A nanobody for a mixed surface on phosphoribosyl-AMP cyclohydrolase

How does a binder cover greasy side chains when charged ones stand right beside them? That is the problem at this site on phosphoribosyl-AMP cyclohydrolase, where leucines share a helix with a glutamate and a lysine, and a nearby loop offers a phenylalanine among polar neighbors. Burying hydrocarbon is generally favorable, but burying a charge without a partner is costly.

Here is the target: MEKLQLDELDFSKHNGLIPVVALSSETGEVLMQAYANLEALKLTQSSGYAHYWSRSRGKLWKKGETSGNLQKIEKILVDCDADALVYQVLQKGPVCHTGEGSCFYRELVKDLT

And here is the starting nanobody: EVQLVESGGGLVQPGGSLRLSCTASGMDITDDVVGWYRQAPGNQRELAATIVSSGYTLYADSVKGRFTISRDKNTVYLQMNSLKPEDTAVYYCHLLYLTSGGRVREYWGQGTQVTVSS

Co-folded model of the target and the binder:
Amino acid sequence: MEKLQLDELDFSKHNGLIPVVALSSETGEVLMQAYANLEALKLTQSSGYAHYWSRSRGKLWKKGETSGNLQKIEKILVDCDADALVYQVLQKGPVCHTGEGSCFYRELVKDLT
Amino acid sequence: EVQLVESGGGLVQPGGSLRLSCTASGMDITDDVVGWYRQAPGNQRELAATIVSSGYTLYADSVKGRFTISRDKNTVYLQMNSLKPEDTAVYYCHLLYLTSGGRVREYWGQGTQVTVSS
């Protein structure tokens, strides 16, 4: 199994950010999508809990810090270009601020005509 | 060329205090992660404390409440209180930063010895 060091990641495509998908390690369900900067990723790696960077607020945040609905890191997967990540997490409680178990609870309609 | 220079190590009695300093030279450091790792003989190097540019801190469980990391521009500090013999190690300053081209750079200091012994 190939392992990557943190300095092999490519943050160039989103101005110092890397997109992250959170995936349930228990169910395989996609939970949410967000971004991490270097600081957020290092804190995630070092603490074992998911940290992200809010583009809109310009700040780092620990997922679930206030609610208690933490995301414990089981594994961090890296894509083939080293420019996107999957956090495989043990999710405590709801993921979405709406109370849903996943932020992906709506479906875009198909064009059937 | 970035260089990290640690200072403040030494011999101290159990219960004593030391303050480590790490000064970066050779470039201005902005958007970065700075920390202290330690390595006792026969062990792997382990994180003791880290601080990000936004001020968020993280401590190993073994040092929580006794160690305080802080920073002042190009210098990072580790205040070590209530020192124990098991804190004996070489302490390394560690810097991660992101270049304008999106590359991660990593630097280590030379290490400073901390010995806690009566």

Residues are numbered sequentially along each chain, with no antibody numbering scheme. Nothing here is measured in a lab: every structure is computed, and every outcome reflects how a prediction rates the interface.

At the start, the binder's Val33, Tyr37, Val52 and Ser53 meet the target helix bearing Glu39, Lys42 and Leu43. Tyr56 and Leu58 of the binder's CDR2 also rest on Leu43, while its CDR3 reaches toward the target's Leu6, Phe11 and Leu38. This design is our first lead, and each trial mutates the current lead and is compared with it.

We begin with D32Y in CDR1 and L58R in CDR2, and the modelled interface deteriorates. The binder's Asp32 has no steady contact, but Leu58 lies against the target's Leu43, Ser46 and Ser47. Putting a charge on that uncharged patch may be costly. The variant cannot be placed with confidence, however, and the two mutations cannot be separated.

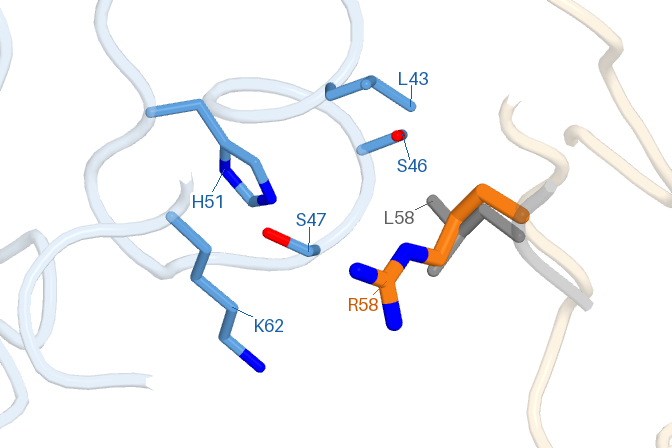
L58R near the target's Leu43, Ser46 and Ser47, with the old side chain in gray, the new one in orange and target residues in blue. In every panel, a dashed line is a polar contact in that particular model; the text follows the consensus of the predictions, so the two can differ.

The next trial pairs Y56W in CDR2 with Y97P in CDR3, and it comes out far behind in the prediction. The binder's Tyr56 covers the target's Leu43 and Leu60, whereas Tyr97 only grazes Leu38. Tryptophan could be too bulky, or proline could distort the CDR3 backbone, but no reliable pose emerges to tell us which.

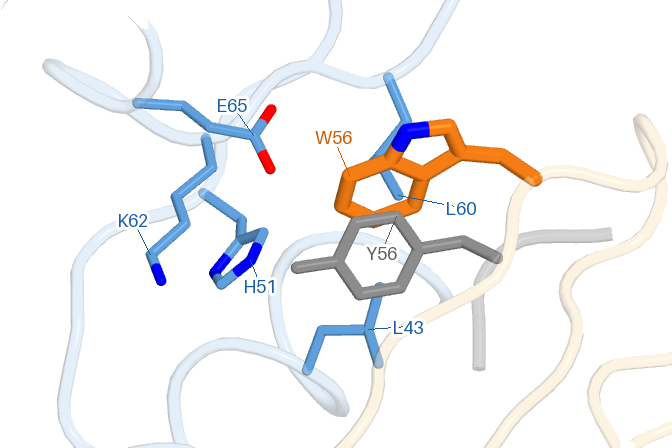
Y56W beside the target's Leu43, Leu60 and Glu65.

L98Y, alone in CDR3, gives a much poorer predicted binder. The binder's Leu98 nestles against the target's Phe11 and Gly16, and with tyrosine the model finds no convincing arrangement. A rigid ring tipped with a hydroxyl probably does not fit that space.

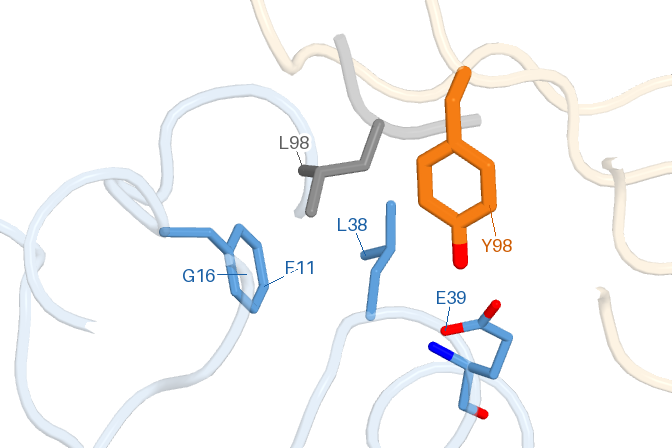
L98Y with the target's Phe11, Gly16 and Leu38.

L96F, also in CDR3, scores below the lead. The binder's Leu96 contacts the target's Leu6 and Lys42, and the phenylalanine variant has no dependable pose. Both residues are hydrophobic, so the difficulty is presumably size or shape.

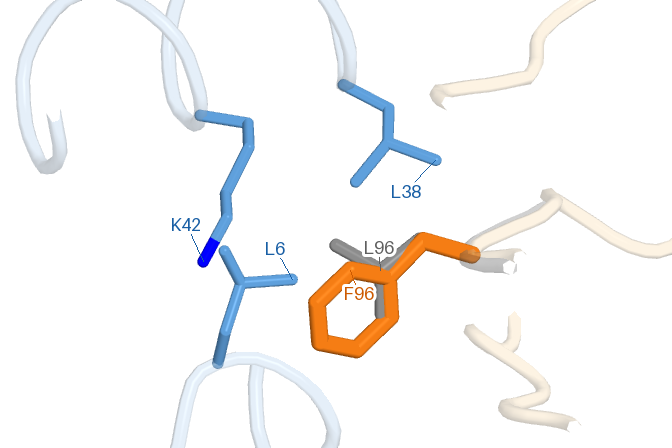
L96F among the target's Leu6, Leu38 and Lys42.

With V33I in CDR1 and G102F in CDR3, the modelled interface improves. The binder's Ile33 keeps valine's contacts with the target's Glu39 and Lys42 and adds Leu38. Gly102 offers a backbone hydrogen bond to the target's Phe11; Phe102 instead spreads over Phe11, Ser12, Asn15 and Gly16. Elsewhere, the binder's Leu96 and Leu98 let go of Leu6 and Gly16, respectively, and its Glu106 is no longer near the like-charged Asp7. Either mutation could contribute, and both go into the new lead.

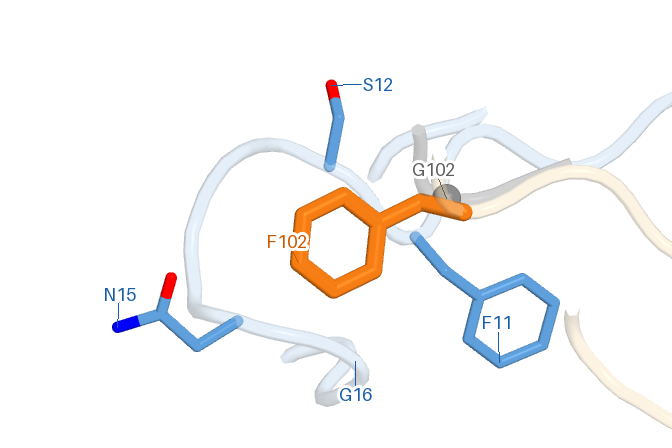
G102F at the target's Phe11, Ser12, Asn15 and Gly16.

Now we try F102T, which falls far below the current lead in the prediction. The ring that covers the target's Phe11 loop is gone, and the pose becomes uncertain. Lost surface is a likely cause, though since glycine supports a pose here, threonine's branched, polar shape may carry its own penalty.

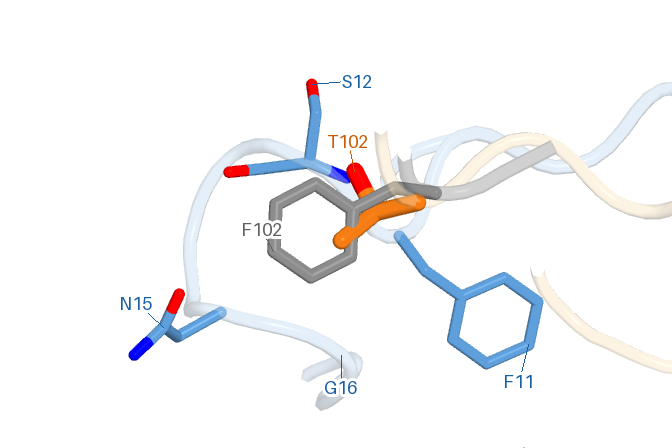
F102T facing the target loop of Phe11, Ser12, Asn15 and Gly16.

I33V together with S54T in CDR2 leaves the prediction about level. The binder's Val33 touches only the target's Glu39, and Thr54 drops serine's faint contacts with Glu39 and Leu60. Elsewhere, the binder's Glu106 forms a salt bridge with Lys42, Leu98 reaches Leu38, and Tyr37 hydrogen-bonds to Ser46 as Leu58 leaves it. Gains and losses may cancel, and the lead keeps Ile33 and Ser54.

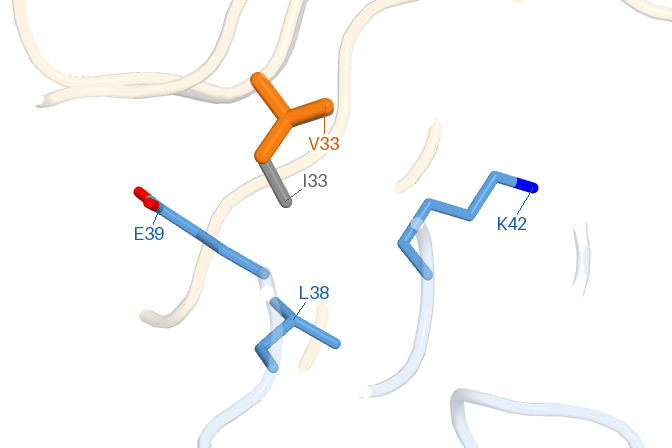
I33V next to the target's Leu38, Glu39 and Lys42.

Combining V52L in CDR2 with L96P makes the modelled interface deteriorate sharply. In the lead, the binder's Val52 sits on the target's Glu39 and Leu43, and Leu96 on Leu38 and Lys42. No trustworthy pose remains. Leucine might crowd the helix, and proline might both remove packing and bend the backbone, so we cannot assign the loss.

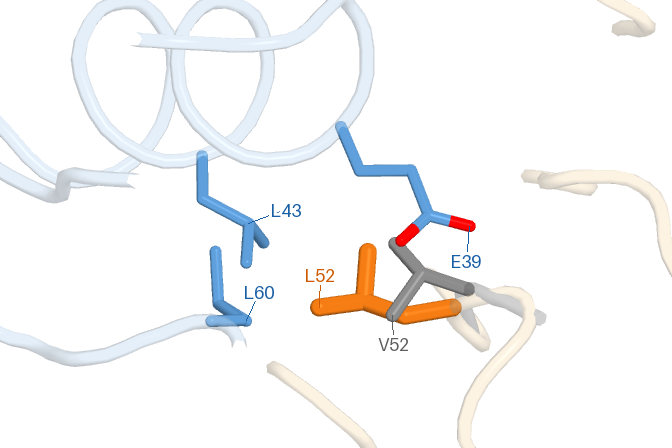
V52L, laid onto the earlier design's pose, near the target's Glu39, Leu43 and Leu60.

H94K, at the base of CDR3, comes out behind in the prediction. The binder's His94 just brushes the target's Lys42, and its replacement brings a positive charge close to that lysine. Repulsion is the natural reading, and a regained contact between the binder's Leu96 and the target's Leu6 does not make up for it.

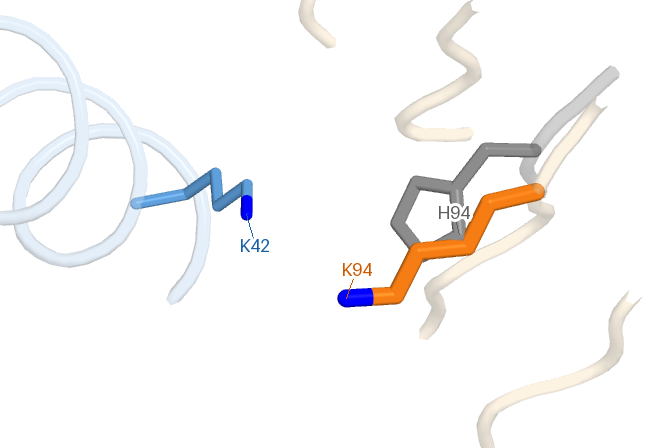
H94K alongside the target's Lys42.

Next come Y56R and L96F, and the pair scores below the current lead. The binder's Arg56 retains the contacts with the target's Leu43 and Leu60 and adds a salt bridge to Glu65. Phe96 adds Leu6 to its neighbors Leu38 and Lys42. The richer contacts do not explain the result. L96F has already lost on its own, so we cannot conclude that arginine is at fault.

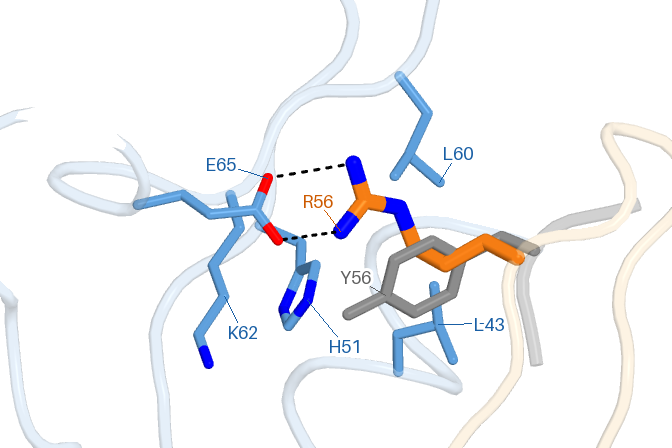
Y56R with the target's Leu43, Leu60 and Glu65.

D32H yields a far better predicted binder. The binder's Asp32 has no steady partner, and His32 makes only glancing contact with the target's Glu39, so direct contacts hardly account for the gain. Removing a negative charge near that glutamate may help, or CDR1 may settle differently. His32 joins the lead.

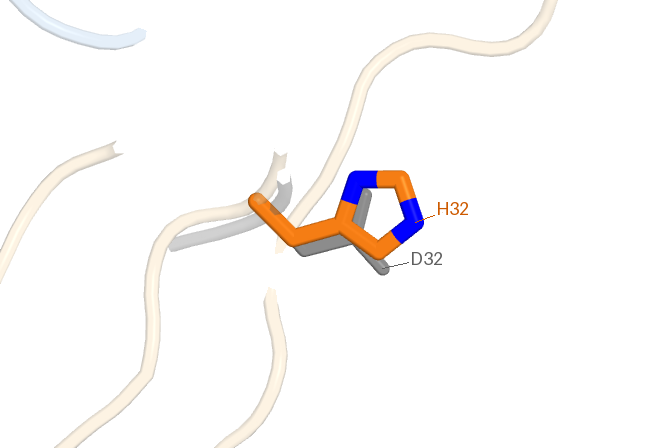
D32H, with no target residue close enough to be drawn.

The trial of I33L with L98M comes out ahead in the prediction. The binder's Leu33 holds the target's Glu39 and Lys42 but gives up Leu38, which Met98 now touches along with Phe11. Around them, the binder's Tyr56 gains a hydrogen bond to Glu65, His94 settles on Lys42 as Tyr37 loses its bond there, and Leu47 takes over from Leu58 against Ser46. This suggests a small reseating of the whole interface. We carry both mutations forward without crediting either alone.

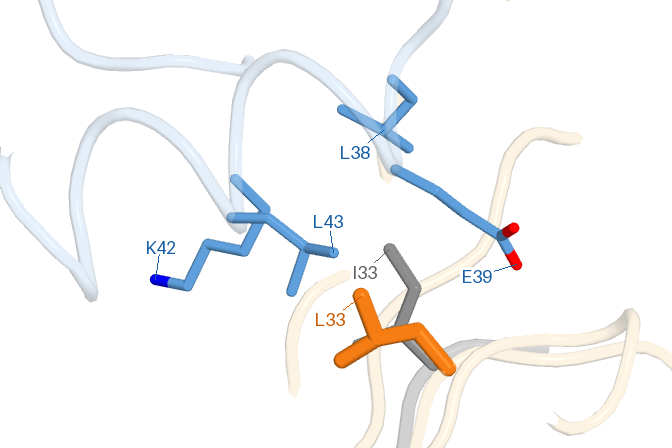
I33L against the target helix bearing Leu38, Glu39, Lys42 and Leu43.

F102Y makes no real difference to the prediction. The binder's Tyr102 covers the same target loop as phenylalanine and adds a hydrogen bond to Asn15. The ring seems to do the work, and the new bond may only repay the cost of taking polar groups out of water. Phe102 stays.

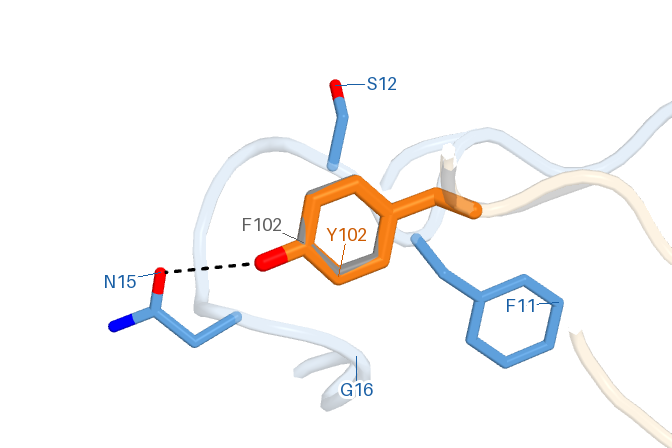
F102Y over the target's Phe11, Ser12, Asn15 and Gly16.

With H94W, the modelled interface deteriorates. Tryptophan still leans on the target's Lys42, but the binder's Glu106 loses the salt bridge it makes to that lysine in the current lead. The binder's Tyr37 bonds to Lys42 again, and Leu58 replaces Leu47 at Ser46. The larger ring plausibly disturbs the arrangement around the lysine.

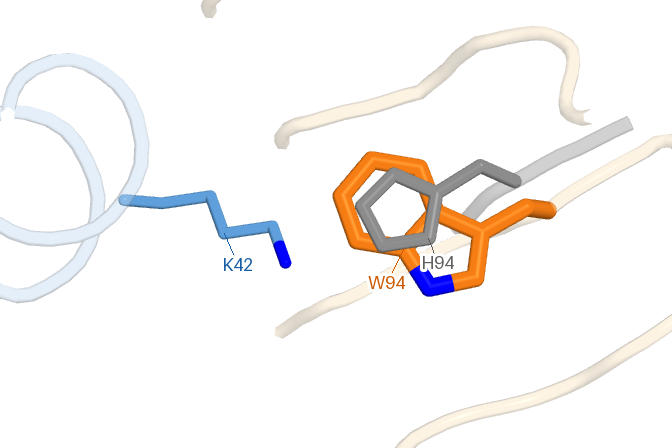
H94W beside the target's Lys42.

L33I combined with F102Y scores far below the current lead. The binder's Ile33 regains the target's Leu38, and Tyr102 again bonds to Asn15. But the reseating is undone: the binder's Tyr56 loses its bond to Glu65, His94 leaves Lys42 and Leu47 leaves Ser46, while the older contacts of Tyr37 and Leu58 return. Since F102Y alone is neutral, suspicion falls on isoleucine, whose branch next to the backbone may fit less well in this lead.

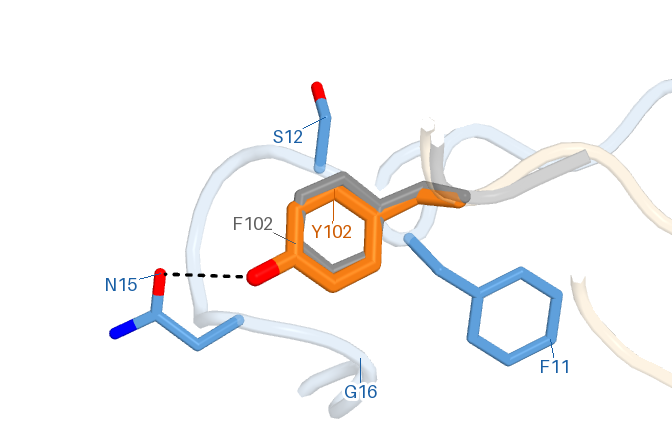
F102Y and the target's Phe11, Ser12, Asn15 and Gly16.

Reverting two CDR3 positions, M98L and F102G, produces a poorer predicted binder. The binder's Leu98 touches the target's Phe11 and Leu38 just as methionine does, while Gly102 scarcely reaches Phe11 and leaves the rest of that loop uncovered. The missing ring is the likelier cause, though this trial does not isolate it.

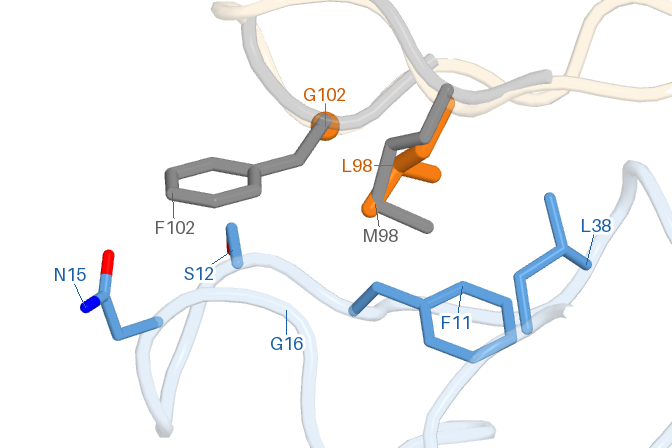
M98L and F102G near the target's Phe11, Ser12, Asn15, Gly16 and Leu38.

L33V with S53D in CDR2 lands far behind in the prediction. The binder's Val33 no longer reaches the target's Lys42. Asp53 keeps the backbone hydrogen bond to Glu39 but replaces serine's side-chain bond with a like charge. The binder's Ser54 picks up bonds to Glu39 and Tyr37 returns to Lys42, yet Leu47, Tyr56 and His94 lose the same contacts as with Ile33. Both poorer packing and repulsion may be involved.

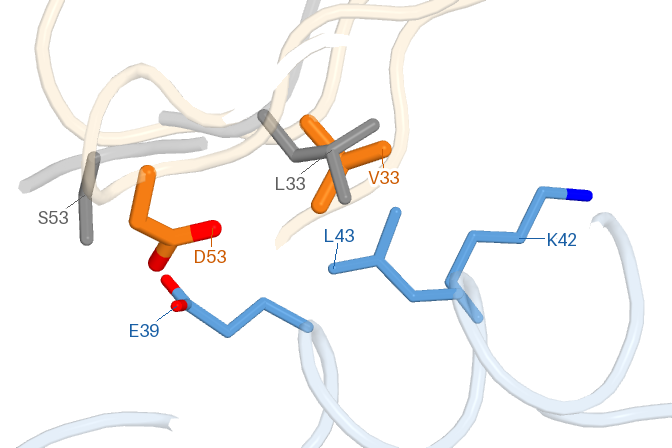
L33V and S53D at the target's Glu39, Lys42 and Leu43.

S53D by itself also scores below the current lead, by less than the pair. Again a hydroxyl that bonds to the target's Glu39 gives way to a carboxylate that should repel it. The comparison suggests that aspartate is costly in its own right and that Val33 adds to the loss.

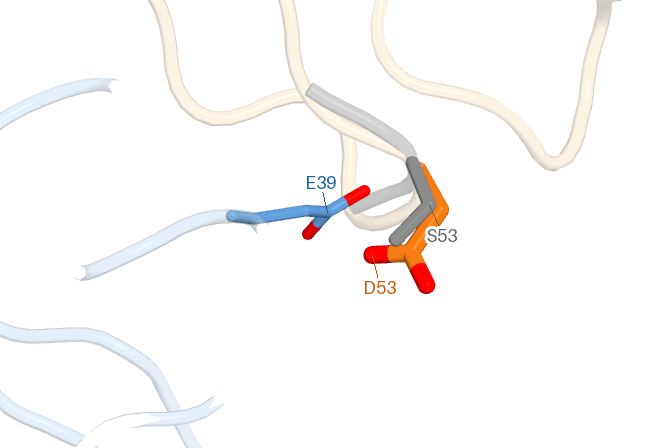
S53D next to the target's Glu39.

V104M in CDR3 leaves the modelled interface essentially as good as before. The binder's Met104 keeps the target's Asp7 and Leu38 and trades Phe11 for Leu6. The binder's Thr50 and Tyr56 also gain packing on Leu43 and Glu65, to no net benefit. The exchange looks even, so Val104 stays.

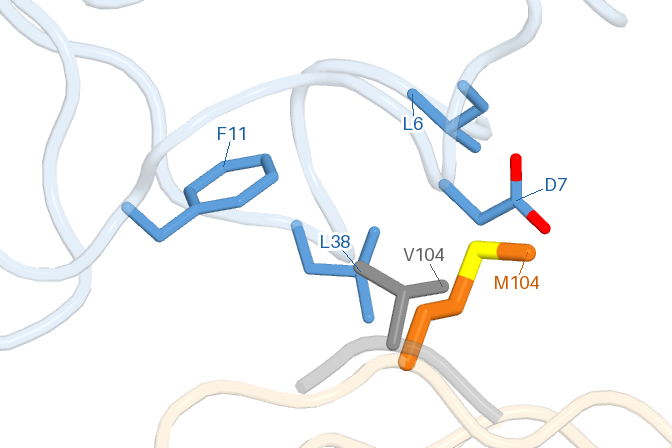
V104M among the target's Leu6, Asp7, Phe11 and Leu38.

The best design overall carries D32H, V33L, L98M and G102F. It is a far better predicted binder than the start, and its interface is modelled with confidence.

Its sequence is: EVQLVESGGGLVQPGGSLRLSCTASGMDITDHLVGWYRQAPGNQRELAATIVSSGYTLYADSVKGRFTISRDKNTVYLQMNSLKPEDTAVYYCHLLYMTSGFRVREYWGQGTQVTVSS

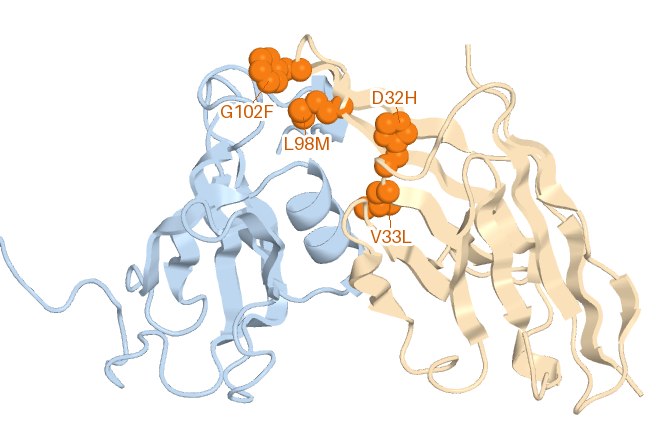
The whole final complex, with the target in pale blue, the binder in pale orange and the side chains that differ from the start as orange spheres.

So what does this target want? Along its helix from Leu38 to Ser46, the predictions favor aliphatic side chains of the appropriate shape: leucine at binder position 33, in preference to isoleucine or valine in the later designs, and leucine at 96. The binder's Val52, Tyr56 and Leu58 cover Leu43, although their replacements appear only in paired mutations. At the target's Phe11 loop, the predictions favor an aromatic ring at binder position 102, either phenylalanine or tyrosine, with methionine or leucine at 98 and valine or methionine at 104.

Around the target's charges, the favored binder residues are Ser53 as a hydrogen-bond donor to Glu39, histidine in place of aspartate at 32, and His94 and Glu106 beside Lys42. The predictions disfavor like charges, as with aspartate at 53 or lysine at 94, along with threonine at 102 and the larger rings tried at 94, 96 and 98. Both variants that introduce proline into CDR3 also fare badly, though each has a second mutation. Throughout, the predictions favor fit and compatible charge, and an added hydrogen bond or salt bridge is no guarantee of a gain.